# Mutating a nanobody against a Roadblock/LAMTOR2 domain protein

The target is a Roadblock/LAMTOR2 domain-containing protein from the TACK group: MLSAEEVKKLDEACDKLVEHPKVRFAGVINDRGNMVAGDIKTGIKLYDTDARRKMRFNELVLEHSMRKEDDEILGSISFIASKREKVLMISIPMGEHLIIISAEPDSSVSEITGLCGKLFGL

The starting nanobody, numbered sequentially: QVQLVESGGGSVQAGGSLRLSCAASGQTLSLRVMGWFRQAPGKEREGVAALKTSNGKTYYADSVKGRFTVSLDNAKNTVYLQMNSLKPEDTALYYCAAARNGFFGQLRSEDFDYWGQGTQVTVSA

The two are predicted to dock like this:
Amino acid sequence: MLSAEEVKKLDEACDKLVEHPKVRFAGVINDRGNMVAGDIKTGIKLYDTDARRKMRFNELVLEHSMRKEDDEILGSISFIASKREKVLMISIPMGEHLIIISAEPDSSVSEITGLCGKLFGL
Amino acid sequence: QVQLVESGGGSVQAGGSLRLSCAASGQTLSLRVMGWFRQAPGKEREGVAALKTSNGKTYYADSVKGRFTVSLDNAKNTVYLQMNSLKPEDTALYYCAAARNGFFGQLRSEDFDYWGQGTQVTVSA
């Protein structure tokens, strides 16, 4: 359970992430796929419905959880990225949470993940 | 369940000021954003201002920036809209709104879960 102060810090980091020209939204989801902090860049329209987005968050939580089985052999997951015609999606483990970032498809994965590391203290 | 109750509407001359209040009651600890929408006769409802409860970040429609200020009293779960330099174009029914989840920077009505019944603001030329 995150404290109010922890939530405030996560929201501040998300707010800073969406200031990046290529970031569409940023959020933090818990292990049930529920968003506990987040922001969307002003003027950006989300592509999917709330229900479809929640299902995607649940899928990301499961994907990270399943892939942790290889951590002893392959090392821990730094991030998972999926690049599509309209969007770059990045998910970054942070304890029992995931940082979720949606960015323009021509974005640099390394630039965005580097910025995320600085903002969330990873 | 969350209930939102607006107050402070009324009539004022152009150039005047009004302060709207919206008290939230019920299960308010999980609200992530509170804000204001308005609907003028014959127009679609539009977002005016909102505030993220966790860190106080504010969002404003371009038409009200510099004139309106949204603020929150966390202890009372009450959001305010200070409206200065009012114009006849600001005449509308003003709604308080709140949400538990989602993204709020677009001031879209579909992102808000709870709504008040509205308070009328009328600005005379």

All structures and effects on binding here come from computation, not experiment.

## Variant 1

Q: In the nanobody's CDR2, Asn55 hydrogen-bonds to target Asp15 and Lys57 forms salt bridges with Asp15 and Asp39. In CDR3, Phe103 rests against target Phe25, Met35, Ile40 and Leu46. What is the predicted binding outcome of Asn55→Arg/Lys57→His/Phe103→Trp?

A: A reduction. No reliable pose emerges, so the cause is unclear.

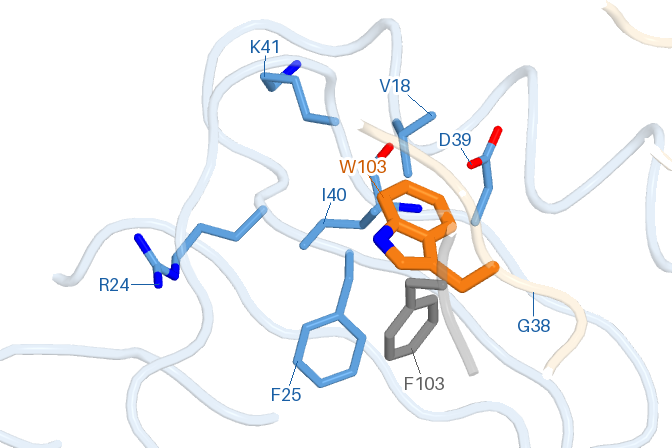
Phe103→Trp near target Phe25 and Ile40, with the old side chain gray, the new orange and the target blue. Throughout, dashed lines are the polar contacts of just the one model drawn; some don't hold up in repeat predictions, and the text doesn't count them.

## Variant 2

Q: Ser54 in CDR2 hydrogen-bonds to target Asp11. Does Ser54→Arg leave predicted binding intact?

A: No, it impairs it severely, and the pose is uncertain. Arginine complements aspartate in charge but may be too large here.

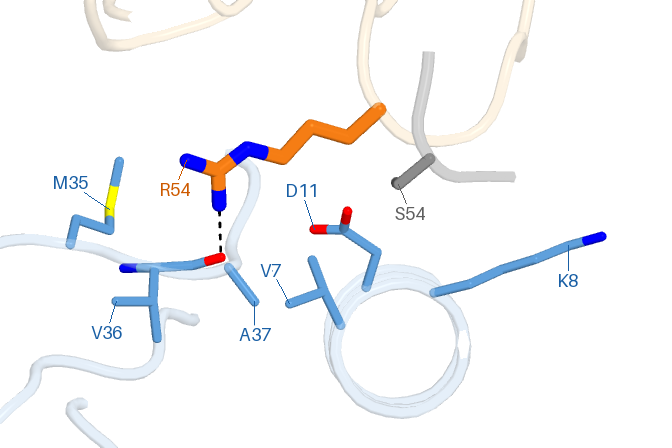
Ser54→Arg near target Val7, Lys8 and Asp11.

## Variant 3

Q: Asn55 and Lys57 meet target aspartates, and Phe103 a hydrophobic patch. Is Asn55→Asp/Lys57→Asp/Phe103→His predicted to bind more strongly?

A: No, far more weakly, with no dependable pose. Charge repulsion and poorer hydrophobic packing could both contribute.

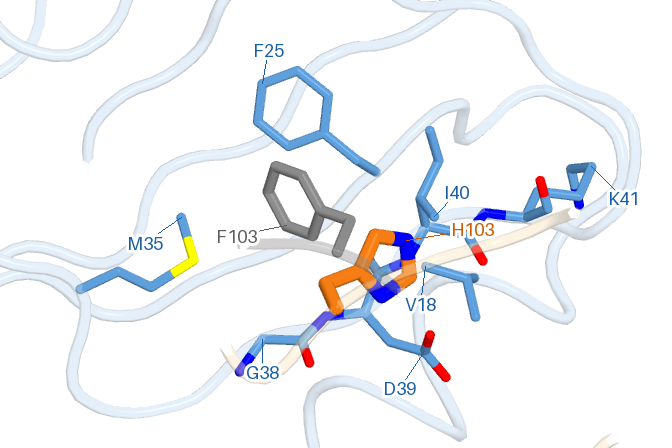
Phe103→His near target Phe25, Met35 and Ile40.

## Variant 4

Q: Lys57 pairs with target Asp15 and Asp39. If we make Lys57→His alone, do we lose predicted affinity?

A: No, it is about the same. In a shifted pose, histidine hydrogen-bonds to target Asp39, Thr42 and the Ile40 backbone, perhaps offsetting the lost salt bridges. The starting design remains the baseline.

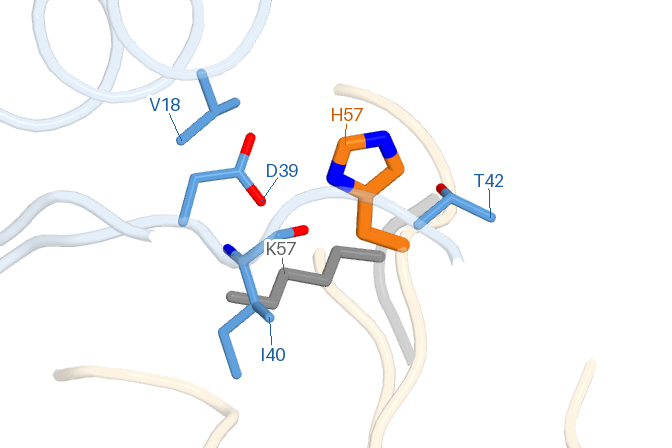
Lys57→His near target Asp39, Ile40 and Thr42.

## Variant 5

Q: Asn55 and Lys57 contact target Asp15, while CDR3's Gln106 touches target Ile40 and hydrogen-bonds to the Ile44 backbone. Might Asn55→Lys/Lys57→Tyr/Gln106→Tyr be expected to bind more poorly?

A: Yes, much poorer binding is expected. Without a trustworthy pose, no single mutation can be blamed.

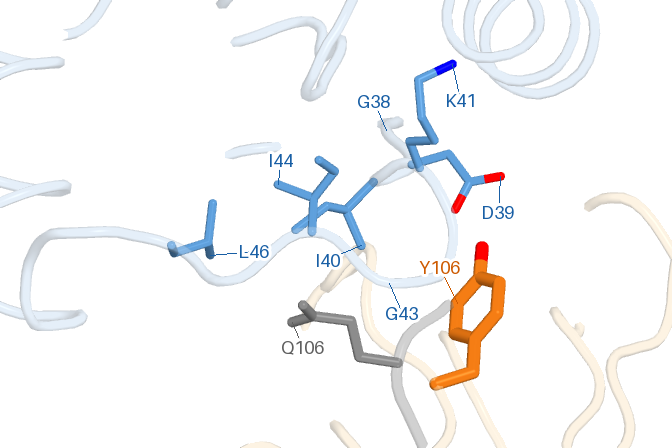
Gln106→Tyr near target Ile40, Ile44 and Leu46.

## Variant 6

Q: CDR2's Lys52 forms salt bridges with target Asp11, Asp15 and Asp39, Lys57 shares the latter two, and Phe103 covers the hydrophobic patch. What is the computed outcome of Lys52→Phe/Lys57→Phe/Phe103→Tyr?

A: A large reduction in binding, with the pose unresolved. Removing both lysines plausibly leaves the aspartates short of partners, though Tyr103 may also cost something.

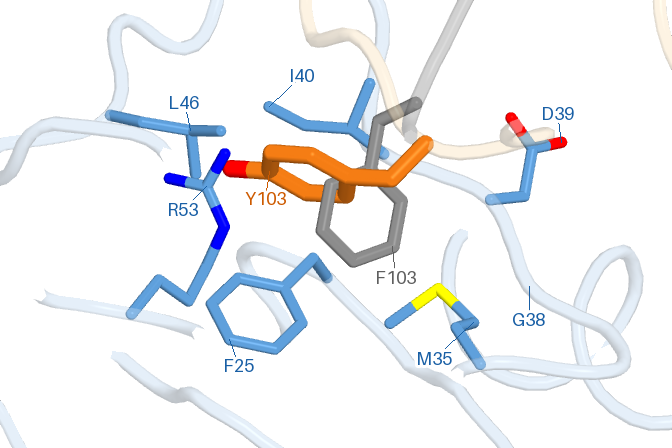
Phe103→Tyr near target Phe25, Met35 and Ile40.

## Variant 7

Q: Phe104 in CDR3 only grazes target Ile40. Does Phe104→Leu leave predicted binding intact?

A: Yes, and it improves it, becoming the baseline. The backbones of Leu104 and Gly105 now hydrogen-bond to target Asp39, which loses its links to binder Lys57 and Tyr59. The smaller side chain may let the loop settle against the target's strand.

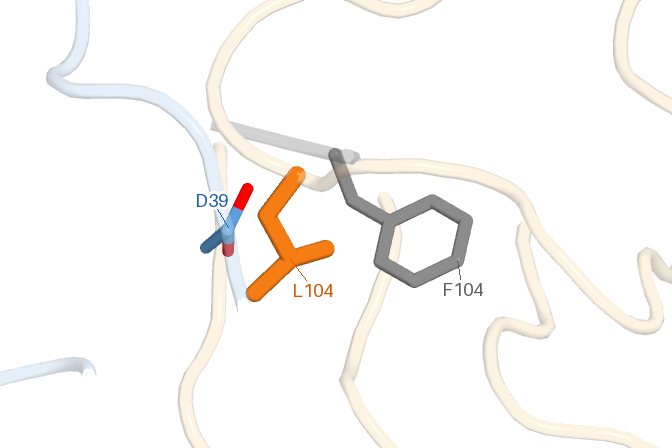
Phe104→Leu beside target Asp39.

## Variant 8

Q: Asn55 hydrogen-bonds to target Asp15, and CDR3's Gly102 has no consistent contact. Is Asn55→Tyr/Gly102→Pro predicted to bind more strongly?

A: Yes, it appears to, and both mutations join the baseline. The pose shifts: Tyr55 keeps the hydrogen bond and lies along target Lys8, Asp11, Glu12 and Asp15, while Pro102 meets Met35, Val36 and Ala37. Both add packing, and proline may stiffen the loop, but their shares cannot be separated.

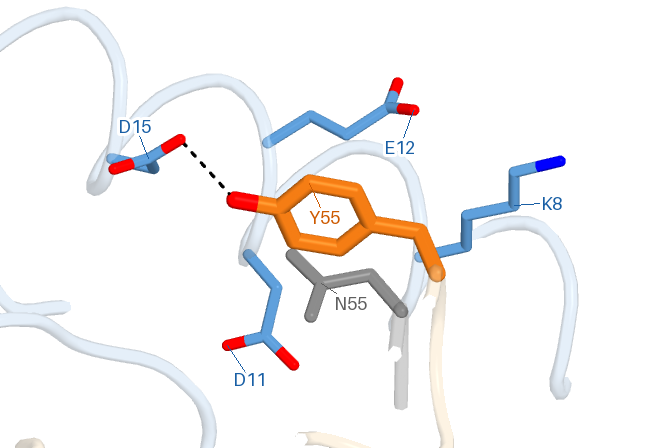
Asn55→Tyr beside target Lys8, Asp11, Glu12 and Asp15.

## Variant 9

Q: Neither Ala99 nor Gly105 in CDR3 now holds a steady target contact. If we make Ala99→Ser/Gly105→Leu, do we lose predicted affinity?

A: Yes, it falls sharply. Ser99 stays out of contact and Leu105 reaches target Ile40, but binder Leu104 leaves target Phe25, Met35 and Gly38, suggesting a rearranged loop.

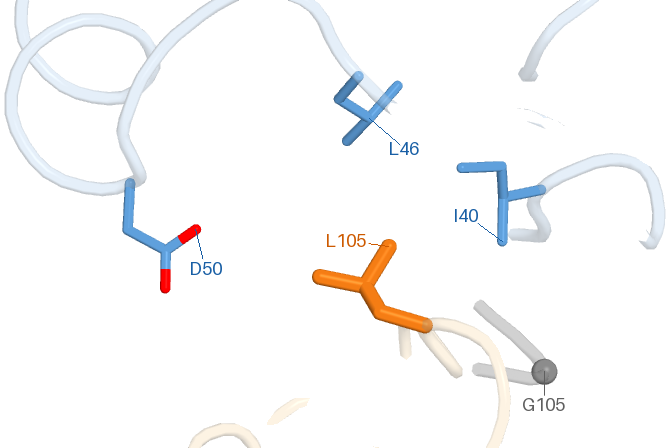
Gly105→Leu near target Ile40, Leu46 and Asp50.

## Variant 10

Q: Gly105 has no lasting hold on the target. Might Gly105→Leu alone be expected to bind more poorly?

A: Yes, far more poorly, so the loss does not require Ser99. Leu105 again meets target Ile40 while Leu104 loses the same packing. In this baseline, the added bulk seems to displace its neighbor.

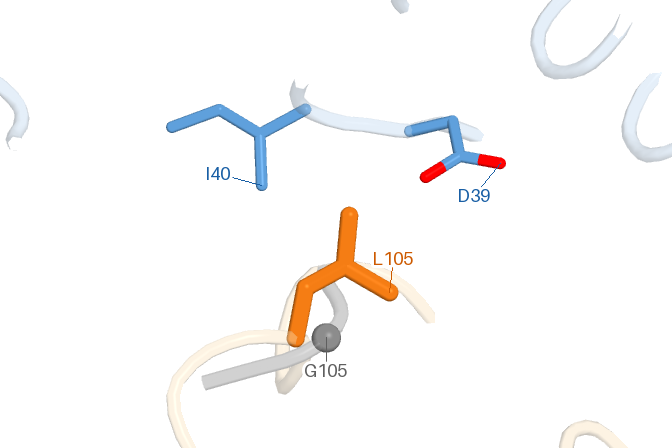
Gly105→Leu near target Asp39 and Ile40.

## Variant 11

Q: Tyr55 lies along the target helix and hydrogen-bonds to its Asp15. What is the predicted binding outcome of Tyr55→Phe?

A: A large reduction. Phenylalanine still touches target Glu12 and Asp15 but loses the hydrogen bond and the packing on Lys8 and Asp11. The hydroxyl probably anchors the ring on this charged surface.

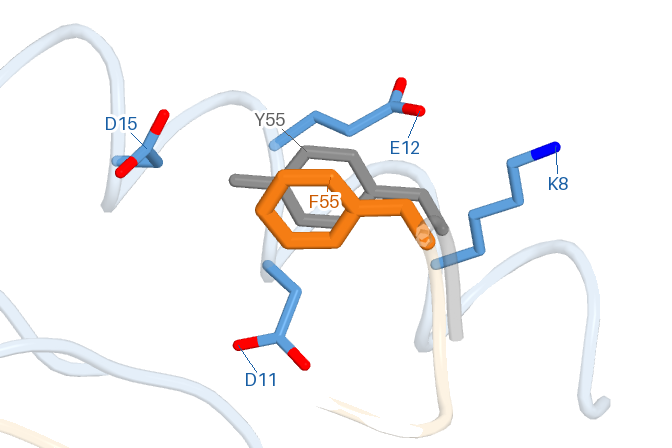
Tyr55→Phe beside target Lys8, Asp11, Glu12 and Asp15.

## Variant 12

Q: Lys52 pairs with target Asp11 and Asp39, CDR2's Tyr59 hydrogen-bonds to Asp39, and CDR3's Asp111 sits near the like-charged target Asp50. Does Lys52→Ser/Tyr59→Asn/Asp111→Glu leave modelled binding intact?

A: No, it greatly impairs it, and the pose changes. Ser52 and Asn59 lose contact, probably being too short. Glu111 gains a salt bridge with target Arg53 but remains near Asp50.

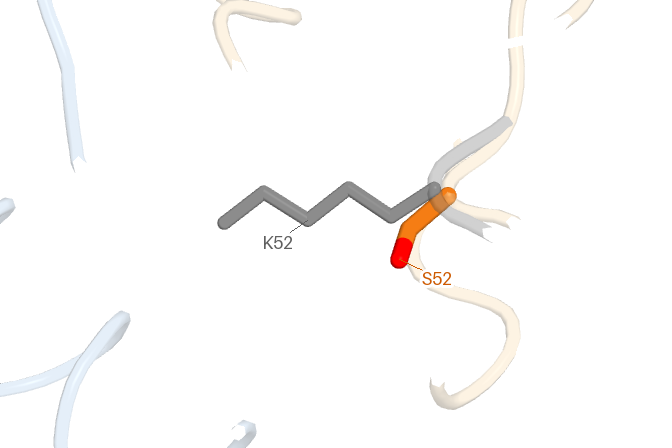
Lys52→Ser, with no target residue near enough to draw.

## Variant 13

Q: Gly105 lacks a steady contact and Gln106 leans on target Ile40. Is Gly105→Leu/Gln106→Phe predicted to bind more strongly?

A: No, much more weakly, with no credible pose. Leu105 alone already harms this baseline, so the effect of Phe106 is unknown.

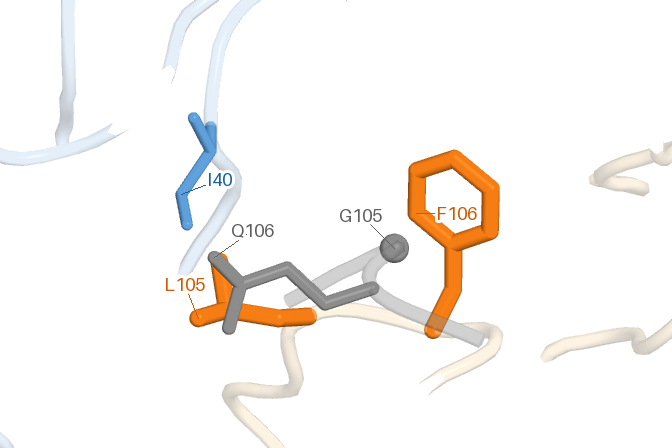
Gly105→Leu/Gln106→Phe near target Ile40.

## Variant 14

Q: CDR1's Arg32 forms a salt bridge with target Asp11 and a hydrogen bond to the Val36 backbone, while Ser54 hydrogen-bonds to Asp11. If we make Arg32→Trp/Ser54→Asn, do we lose predicted affinity?

A: Yes, it drops steeply, and the pose is uncertain. Crowding or lost polar contacts could be responsible.

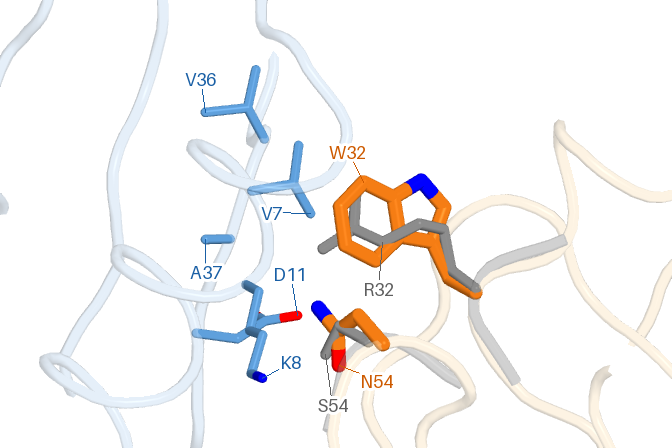
Arg32→Trp/Ser54→Asn near target Asp11, Val36 and Ala37.

## Variant 15

Q: CDR1's Leu29 and CDR3's Gly105 have no regular target contact, and Asp111 lies near target Asp50. Might Leu29→Ser/Gly105→Leu/Asp111→Leu be expected to bind more poorly?

A: No; it should bind better, and all three join the baseline. Ser29 makes no steady contact. Leu105 packs against target Asp39 and hydrogen-bonds to it through its backbone, while Leu111 meets target Ile40. The pose shifts, and Arg32 and Ser54 give up their polar links to target Asp11.

Removing a repulsive charge may help, and the new pose may accommodate Leu105. Since Leu105 alone is harmful, the gain depends on one or both companions.

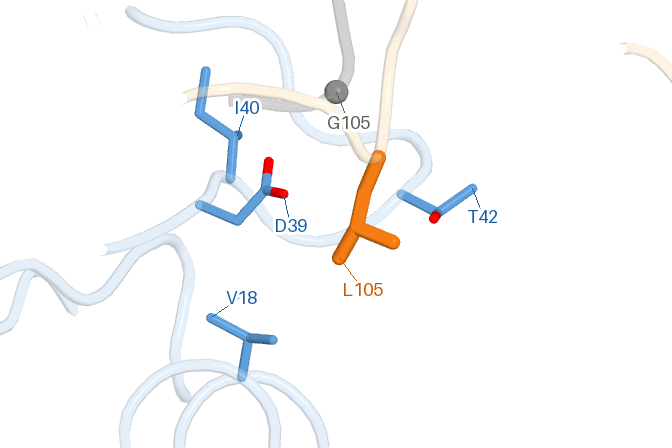
Gly105→Leu near target Val18, Asp39, Ile40 and Thr42.

## Variant 16

Q: Phe103 now rests on target Met35, Asp39 and Ile40. What is the predicted binding outcome of Phe103→Tyr?

A: A large reduction, so the baseline stands. Tyrosine keeps those contacts and adds target Phe25, but binder Lys52 loses its salt bridge to Asp39 and Leu111 leaves Ile40. The hydroxyl may fit poorly in this largely hydrophobic site, unsettling nearby contacts.

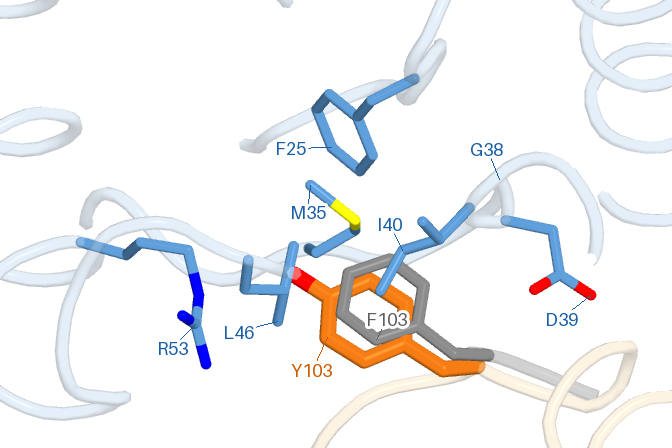
Phe103→Tyr near target Phe25, Met35, Asp39 and Ile40.

## The resulting design

Variant 15 is best overall, with a confidently modelled interface and far better predicted binding than the start. It carries Leu29→Ser/Asn55→Tyr/Gly102→Pro/Phe104→Leu/Gly105→Leu/Asp111→Leu.

Its sequence: QVQLVESGGGSVQAGGSLRLSCAASGQTSSLRVMGWFRQAPGKEREGVAALKTSYGKTYYADSVKGRFTVSLDNAKNTVYLQMNSLKPEDTALYYCAAARNPFLLQLRSELFDYWGQGTQVTVSA

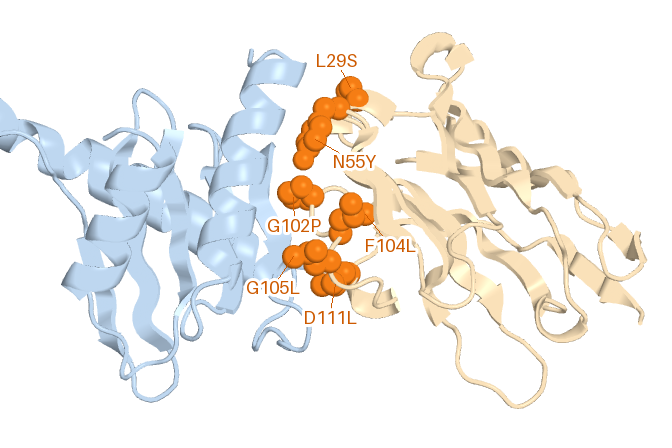
The final complex, target pale blue and binder pale orange, with side chains changed from the start as orange spheres.

## What this target wants

Facing target Asp11, Asp15 and Asp39, the predictions favor positive and hydrogen-bonding side chains: lysine at binder position 52, lysine or histidine at 57, and tyrosine with its hydroxyl at 55. Small Ser54 and long Arg32 finish against target Val7 and Val36, respectively.

Along target Met35 to Ile40, they favor nonpolar CDR3 side chains: Pro102, Phe103, Leu104 and Leu111. The backbone at binder positions 104 and 105 hydrogen-bonds to target Asp39, and Gln106 to the backbone of target Lys41 and Ile44. Leucine at 105 is favored only in the combination with Ser29 and Leu111.

The predictions disfavor arginine at 54, phenylalanine at 55 and tyrosine at 103. Less certainly, because these come in combinations, they argue against removing Lys52 or placing acidic side chains opposite the target's aspartates.